# Stepwise swaps in a minibinder against a GIY-YIG protein

The target was a GIY-YIG domain-containing protein from Pseudomonadota.

Target sequence: MKISAAQGGFVYIMASDRNGTLYVGVTSNLPQRVAQHREELLDGFTKKYAVHLLVYFEACPDMESAIQREKALKKWRREWKLKLIEEKNPYWRDLYNDLFE

Starting binder sequence: QELSENFSEEEFEEYQDNISDLVLRNKLSLSSAKKAYKTVRDYGIKHEEEMSDELKFQTHDSLIGLRNYIKKLEEEIAANQ

Predicted starting complex, target first:
């Protein structure tokens, strides 16, 4: 039986639009988590999710480092998060389709 | 136990952060996860019209994470008998 290498984690930023509302998340399964964010219905709370874009993500070597990175990014000034996004995604493309094969 | 209706927005944000941390670390029991799900859902439904978009996004994320985690724990329990 082959045992897989260490499990990684992902820190990501969703946005409502270019320069819109941001939120930072962390997950062990980024494609699944972003797909779930794009769904409209969750117990009647969720409204239409047409404007939630995946604008940034990074892989971390393990879940603990991902959690610590997410906690740090949540405390960053908005301006610093915008710079982080635009460094690699200057046009605020939705990166969701880049996650699939 | 007290209802979650007493949260300020800041307290609710912090509560959700703490719950998410426990979920990611696999340190929340099934019963506590179900209580947390109900707490977050109930607050979100009650306060949806008043919450900032950032808090709404966080709340949606919390519910996704808790639902996934609860399903995982239930499957683990079923697999063990």
């Amino acid at each position: 039986m082959k045992i897989s290498a260490a499990q990684g984690g992902f820190v990501y930023i969703m946005a409502s639009d270019r320069n819109g509302t941001l939120y930072v998340g962390v997950t062990s399964n980024l494609p699944q988590r972003v797909a779930q964010h794009r769904e409209e219905l969750l117990d009647g709370f969720t409204k239409k999710y047409a404007v939630h874009l995946l604008v940034y993500f990074e892989a971390c070597p393990d879940m603990e480092s991902a959690i610590q990175r997410e906690k740090a990014l949540k405390k960053w000034r908005r301006e610093w998060k915008l710079k982080l996004i635009e460094e690699k995604n200057p046009y605020w493309r939705d990166l969701y389709n880049d996650l699939f094969e | 136990q007290e209802l979650s209706e007493n949260f300020s927005e800041e307290e609710f944000e912090e509560y959700q952060d703490n719950i998410s941390d426990l979920v990611l670390r696999n340190k929340l029991s099934l019963s506590s996860a179900k209580k947390a799900y109900k707490t977050v859902r109930d607050y979100g439904i009650k306060h949806e019209e008043e919450m900032s978009d950032e808090l709404k996004f966080q709340t949606h994320d919390s519910l996704i994470g808790l639902r996934n985690y609860i399903k995982k724990l239930e499957e683990e329990i079923a697999a063990n008998q």

Every structure and outcome described here came from computation, and none was measured.

## Round 1: D17Y and I64S

Binder D17 formed a salt bridge with target K74 while lying near the like-charged E70, and binder I64 rested against target R33, Q36 and H37. Given D17Y and I64S, the model expected greatly diminished binding, so the starting design remained the parent sequence.

The variant could not be placed reliably on the target. Losing the salt bridge or shrinking a hydrophobic side chain to serine could each have been responsible.

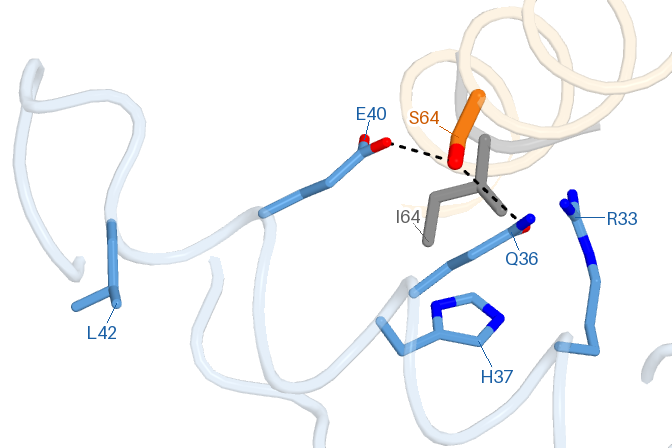
Binder swap I64S, with the old side chain in gray, the new one in orange, and target residues including R33, Q36 and H37 in blue. Dashes in these pictures mark polar contacts in a single prediction; some don't hold up in repeat predictions, and the text doesn't count them.

## Round 2: Y37Q and I64S

This round paired I64S with a swap at binder Y37, which only grazed target D43 from helix 2. The Y37Q and I64S variant was dropped, as it was predicted to bind far worse.

Again no dependable binding mode emerged. The swap common to both rounds suggested that binder position 64 needed nonpolar bulk, although I64S was never tested alone.

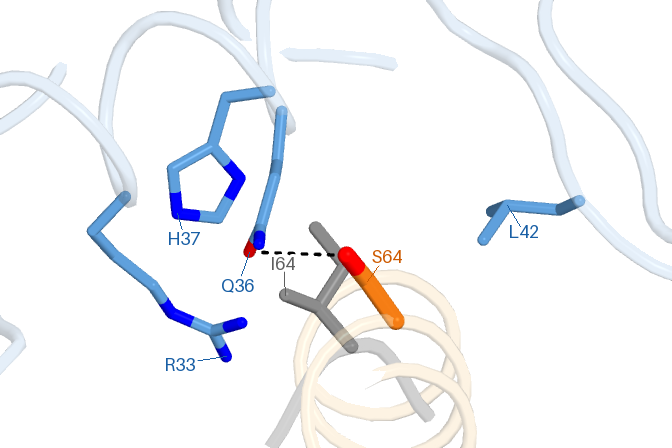
Binder swap I64S beside target R33, Q36, H37 and L42.

## Round 3: S20R, D53E and N68D

Binder S20, on helix 1, had no lasting contact with the target. On helix 3, D53 touched target T21 and N68 hydrogen-bonded to target Q36. When S20R, D53E and N68D were tried, binding rose, per the model, and the variant became the parent sequence.

The longer R20 reached target V26 and formed a salt bridge with E70, despite the positive K71 and K74 nearby. Binder E53 met target Y49 and hydrogen-bonded to the A50 backbone, while binder D68 kept the bond to target Q36. Extra reach plausibly helped, but no single swap could be credited.

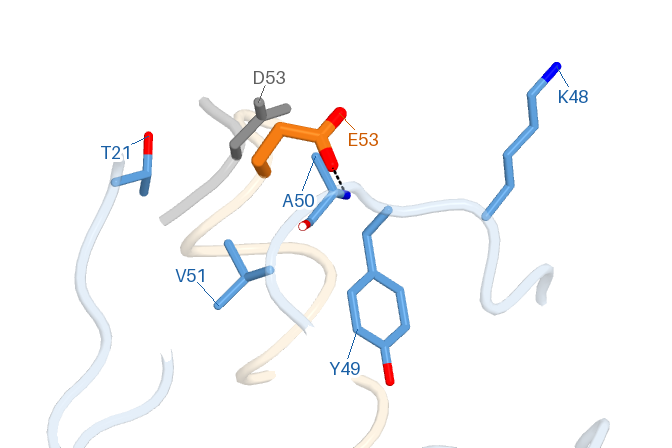
Binder swap D53E near target T21, Y49 and A50.

## Round 4: H60D and D61Q

In the middle of helix 3, binder H60 and D61 both hydrogen-bonded to target H37. H60 also touched target L42, Y49 and the E40 backbone, and D61 paired with target R33. The predicted effect of H60D and D61Q on affinity was severely detrimental, and the parent sequence stood.

The model found no convincing placement. Shifting the negative charge by one position probably disrupted a polar network that depended on precise geometry.

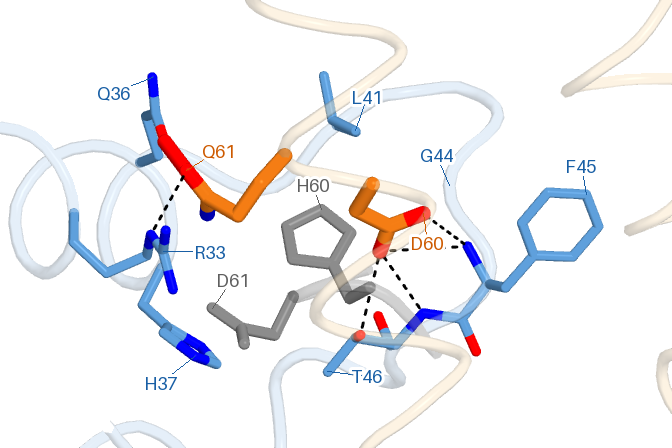
Binder swaps H60D and D61Q with target R33, Q36, H37 and T46.

## Round 5: L24Y and K56N

Binder L24, on helix 1, sat on a hydrophobic patch of target V26, M63 and I67, while binder K56 lay against target F45 and Y49. Given L24Y and K56N, the model expected diminished binding, and neither swap was kept.

Y24 covered the same patch, but N56 no longer reached target Y49, and binder R25 lost its salt bridge to target E64. The larger ring may have nudged helix 1, or asparagine may have been too short.

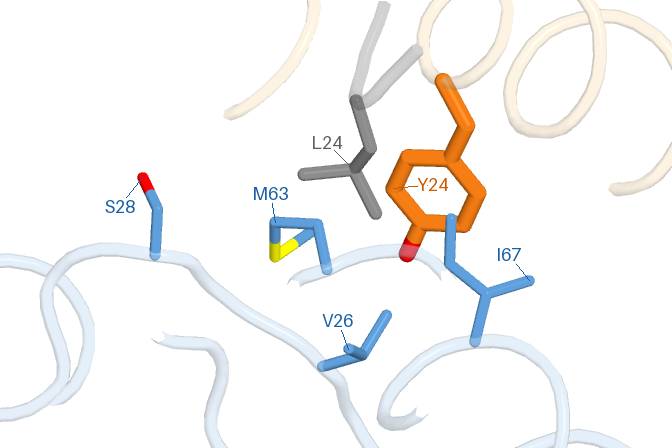
Binder swap L24Y facing target V26, M63 and I67.

## Round 6: D61F and G65D

Binder D61 engaged target R33 and H37, and G65, a helical turn away, only brushed that arginine. The D61F and G65D variant was discarded, with much weaker predicted binding.

F61 settled against target M14, Y23, H37 and H52, and binder D65 took over the salt bridge to target R33. Apparently, new packing and a relocated charge could not replace an aspartate that also hydrogen-bonded to target H37.

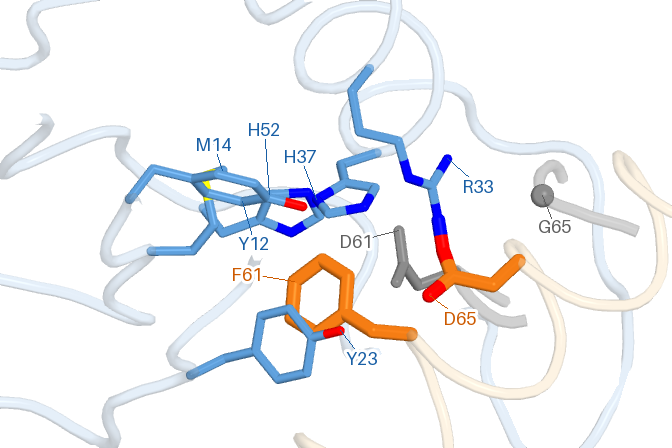
Binder swaps D61F and G65D among target M14, Y23, R33, H37 and H52.

## Round 7: Q58M and D68Y

On helix 3, binder Q58 leaned on target Y23, and binder D68 hydrogen-bonded to target Q36. With Q58M and D68Y tried together, modelled binding dropped steeply, leaving the parent sequence unchanged.

There was no trustworthy complex to inspect. A bulky ring may have fitted poorly beside target Q36, but the methionine could also have been at fault.

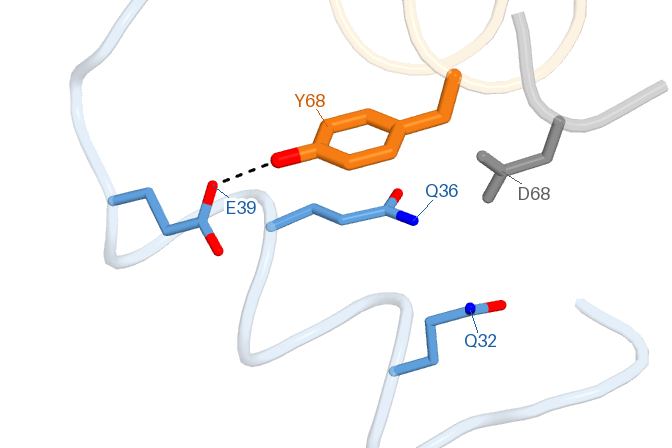
Binder swap D68Y near target Q32, Q36 and E39.

## Round 8: L63F and I64L

On helix 3, binder L63 contacted target L42 and F45, and its neighbour I64 contacted target R33, Q36 and H37. The expected effect of L63F and I64L on affinity was beneficial, and both entered the parent sequence.

The new side chains kept the same partners. Elsewhere, binder D68 gained a salt bridge to target R33, while binder K56 and H60 lost some packing. A change in hydrophobic shape may have seated the helix more favorably.

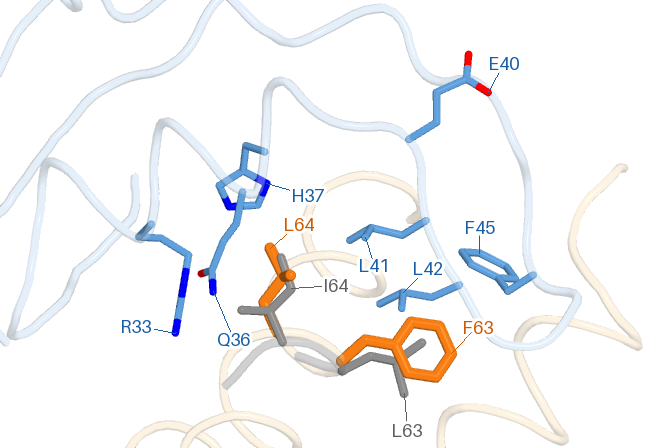
Binder swaps I64L and L63F with target R33, Q36, H37, L42 and F45.

## Round 9: R20F and I45F

Binder R20 touched target V26 and paired with E70, while binder I45, on helix 2, rested on target G44. Given R20F and I45F, the model expected sharply diminished binding, so both were set aside.

F20 only skimmed target V26, and the binder's new F45 made no persistent contact. The likely cost was giving up a salt bridge and existing packing for rings that found little to cover.

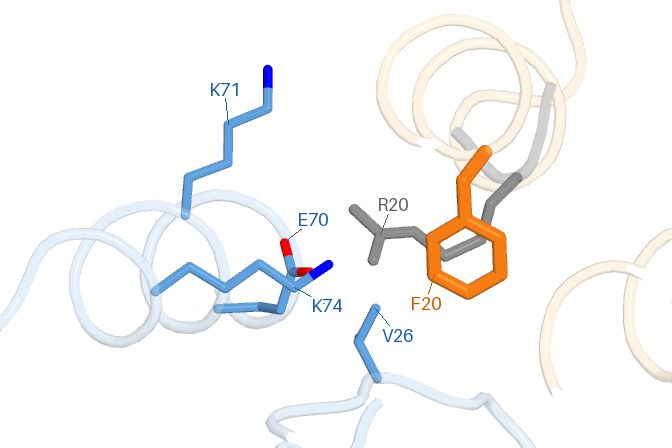
Binder swap R20F beside target V26, E70, K71 and K74.

## Round 10: L64I and R67K

Binder L64 lay against target R33, Q36 and H37, and binder R67 made only glancing contact with target Q36, L41 and L42. The L64I and R67K variant was predicted to bind worse and was dropped.

I64 kept the same partners, K67 had no stable contact, and the salt bridge from binder D68 to target R33 disappeared. That bridge had arrived with leucine and now left with it, hinting that side-chain branching mattered, though each round included a second swap.

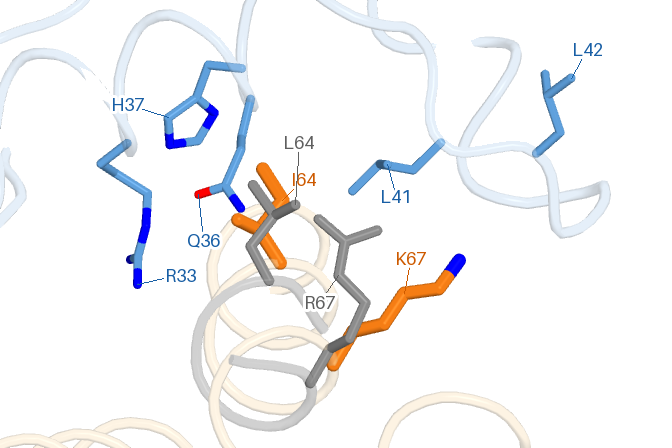
Binder swaps L64I and R67K near target R33, Q36, H37 and L42.

## Round 11: Y37N and D68L

Binder Y37 had no regular partner on the target, whereas binder D68 held target R33 by a salt bridge and Q36 by a hydrogen bond. Y37N and D68L were tried, and computed binding fell far below that of the parent sequence, which was retained.

L68 touched target Q32 and Q36 but could make neither polar interaction, and binder L64 lost contact with target R33. These losses seemed to outweigh new salt bridges from helix 2.

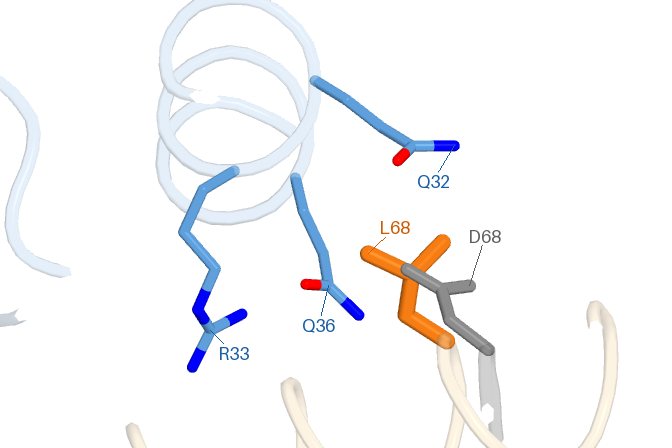
Binder swap D68L with target Q32, R33 and Q36.

## Round 12: I45F and E53K

Binder I45 sat on target G44, and binder E53 hydrogen-bonded to the backbone of target A50. The modelled effect of I45F and E53K on affinity was strongly detrimental, and neither was carried forward.

The new phenylalanine met the target's F45, and K53 touched target T21 without the backbone bond. Binder E48 also lost its bond to the target T46 backbone. Either added bulk or the charge reversal might have disturbed the fit along these target loops.

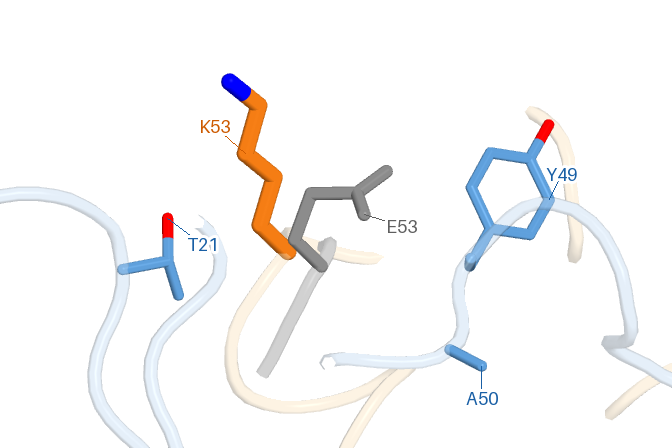
Binder swap E53K beside target T21, Y49 and A50.

## Round 13: L24V and G44V

Binder L24 covered target V26, M63 and I67, while binder G44, on helix 2, scarcely reached target F45. Given L24V and G44V, the model expected much poorer binding, and the parent sequence stayed.

No well-defined complex was predicted. Valine is shorter than leucine and less suited to helices, so it may have underfilled the patch. In place of glycine, it could also have crowded its surroundings.

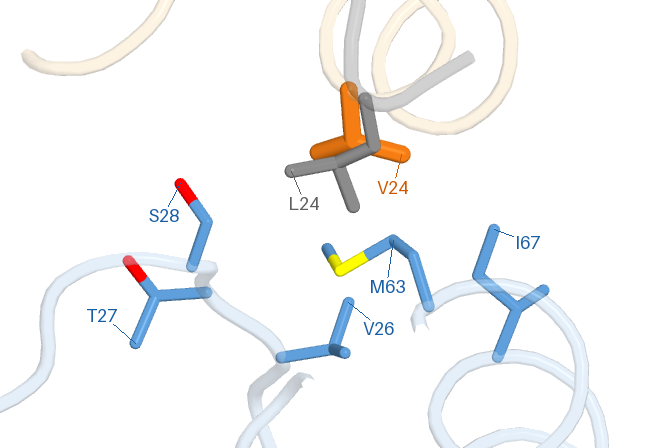
Binder swap L24V near target V26, T27, M63 and I67.

## Round 14: D21Y and K56Q

Binder D21, on helix 1, formed a salt bridge with target K71, and binder K56 by now only brushed target F45 and Y49. The D21Y and K56Q variant was a keeper, predicted to bind better, and became the parent sequence.

Y21 lay against target I67, E70 and K71 and hydrogen-bonded to E70, while binder Q56 rested on target Y49. Binder D17 lost its salt bridge to target K74. Tyrosine can cover the carbon stems of charged residues while bonding to their tips, which may have outweighed the lost charge pairs, though Q56 could also have contributed.

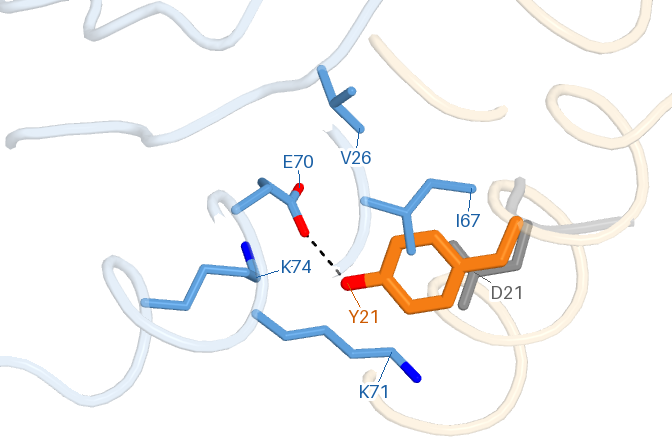
Binder swap D21Y facing target I67, E70, K71 and K74.

## Round 15: F63D and D68S

Binder F63 lay on target L42 and D43, and binder D68 engaged target R33 and Q36. When F63D and D68S were tried, binding declined, per the model, and both were rejected.

D63 merely grazed target F45. S68 preserved the hydrogen bond to target Q36 but had no charge to pair with R33. Lost hydrophobic cover and the missing salt bridge were both plausible causes.

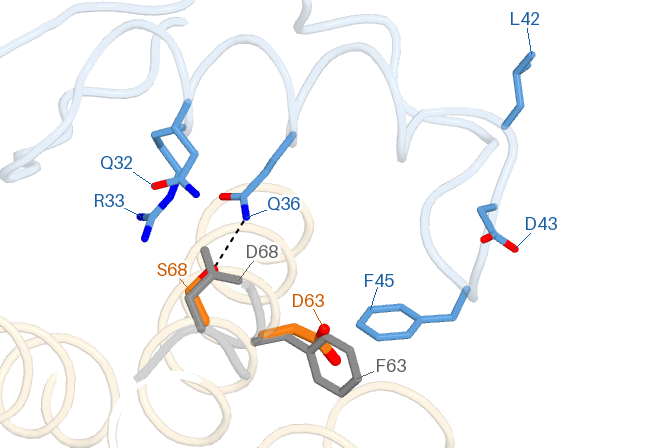
Binder swaps D68S and F63D with target R33, Q36, L42, D43 and F45.

## Round 16: Y21F, E53R and D68E

Binder Y21, E53 and D68 hydrogen-bonded to target E70, T21 and Q36, respectively. The predicted effect of Y21F, E53R and D68E on affinity was heavily detrimental, so the parent sequence was kept.

Lacking the hydroxyl, F21 still touched target I67 and K71 but lost E70. R53 contacted target T21 without a hydrogen bond, and E68 kept the bridge to target R33 while bonding to Q32 instead of Q36. Binder E48 also lost its bonds to target T46. Together with round 12, this suggested that positive charge suited position 53 poorly, without isolating it.

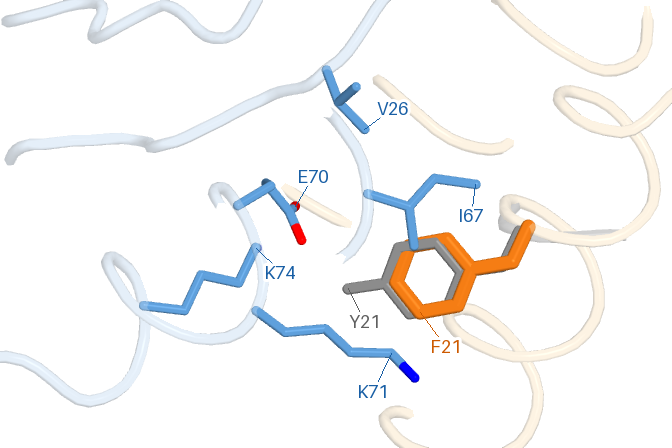
Binder swap Y21F beside target I67, E70 and K71.

## Round 17: F57E and D61V

Binder F57 nestled among target M14, Y23, H37, Y49 and V51, and binder D61 bonded to target Y23, H37 and R33. Given F57E and D61V, the model expected drastically diminished binding, and the variant was discarded.

Its position on the target was uncertain. Putting a charge in a largely nonpolar site and a nonpolar group in a polar network probably mismatched both.

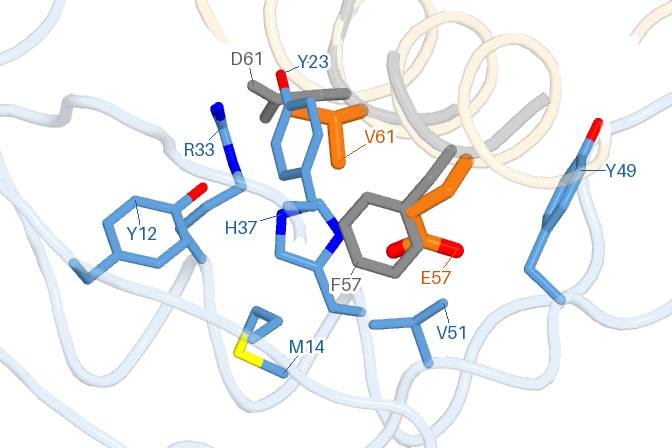
Binder swaps F57E and D61V, laid onto the earlier design's pose, with target M14, Y23, R33, H37 and Y49.

## Round 18: Y21D and E53T

Binder Y21 spanned target I67, E70 and K71, while binder E53 bonded to target T21 and touched V51. The Y21D and E53T variant was dropped for weaker predicted binding.

D21 restored the original salt bridge to target K71 but gave up the ring's packing, and T53 only touched target T21. This fitted the idea that tyrosine offered more than a charge pair here, although the shorter residue at position 53 may have shared the blame.

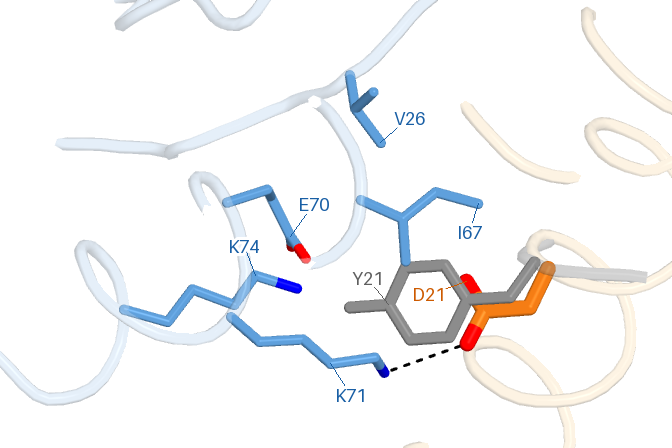
Binder swap Y21D near target I67, E70, K71 and K74.

## Round 19: R25K and E48I

Binder R25 paired with target E64 and touched I67. Binder E48, on helix 2, lay along target F45, T46 and K47, hydrogen-bonding to the T46 side chain and to the backbone of T46 and K47. R25K and E48I were tried, and modelled binding fell, so neither was adopted.

K25 kept the salt bridge and the packing, whereas I48 retained only target F45. The lost hydrogen bonds to the loop were therefore the likelier explanation.

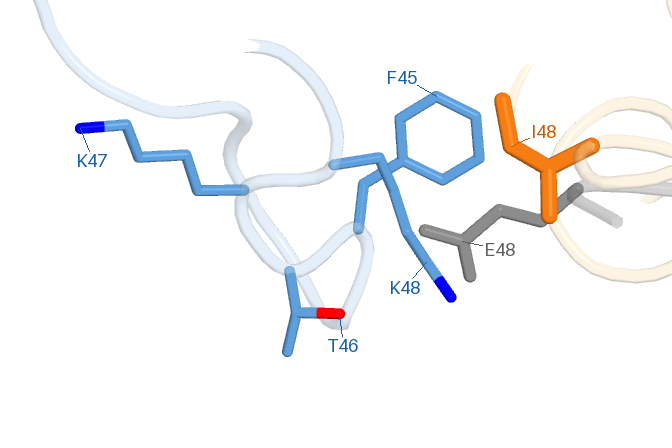
Binder swap E48I alongside target F45, T46, K47 and K48.

## The final design

The best design was the parent sequence from round 14, carrying S20R, D21Y, D53E, K56Q, L63F, I64L and N68D. It was predicted to bind far better than the starting design, and its interface was modelled with confidence.

Final binder sequence: QELSENFSEEEFEEYQDNIRYLVLRNKLSLSSAKKAYKTVRDYGIKHEEEMSEELQFQTHDSFLGLRDYIKKLEEEIAANQ

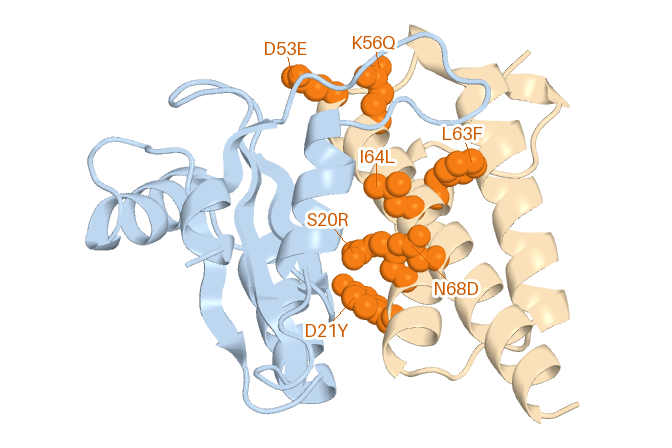
The whole final complex, with the target in pale blue, the binder in pale orange and the side chains that differ from the start as orange spheres.

## What this target wanted from a binder

Because swaps always came in groups, the preferences at individual positions were inferences. Helix 3 carried much of the interface. There the predictions favored an aromatic F57 against target M14, Y23 and Y49, with H60 and D61 supplying polar bonds around target H37 and R33. They also favored hydrophobic F63 and L64, a short acid at position 68 for target R33 and Q36, and glutamate at position 53 near target T21.

On helix 1, the predictions favored leucine at position 24 for the patch of target V26, M63 and I67. Around it, binder R20 and Y21 engaged target E70, and a positive residue at position 25 paired with target E64. On helix 2, they favored E48 for hydrogen bonds to the target loop at T46 and K47.

The changes to avoid, judging by the variants predicted to bind worse, included serine at binder position 64, acids at 57, 60 or 63, and nonpolar residues at 48, 61 or 68. The same applied to positive charge at 53, phenylalanine at 20 or 45, and valine or tyrosine at 24. Added bulk fared best where it preserved or added hydrogen bonds, and generally poorly where it replaced them.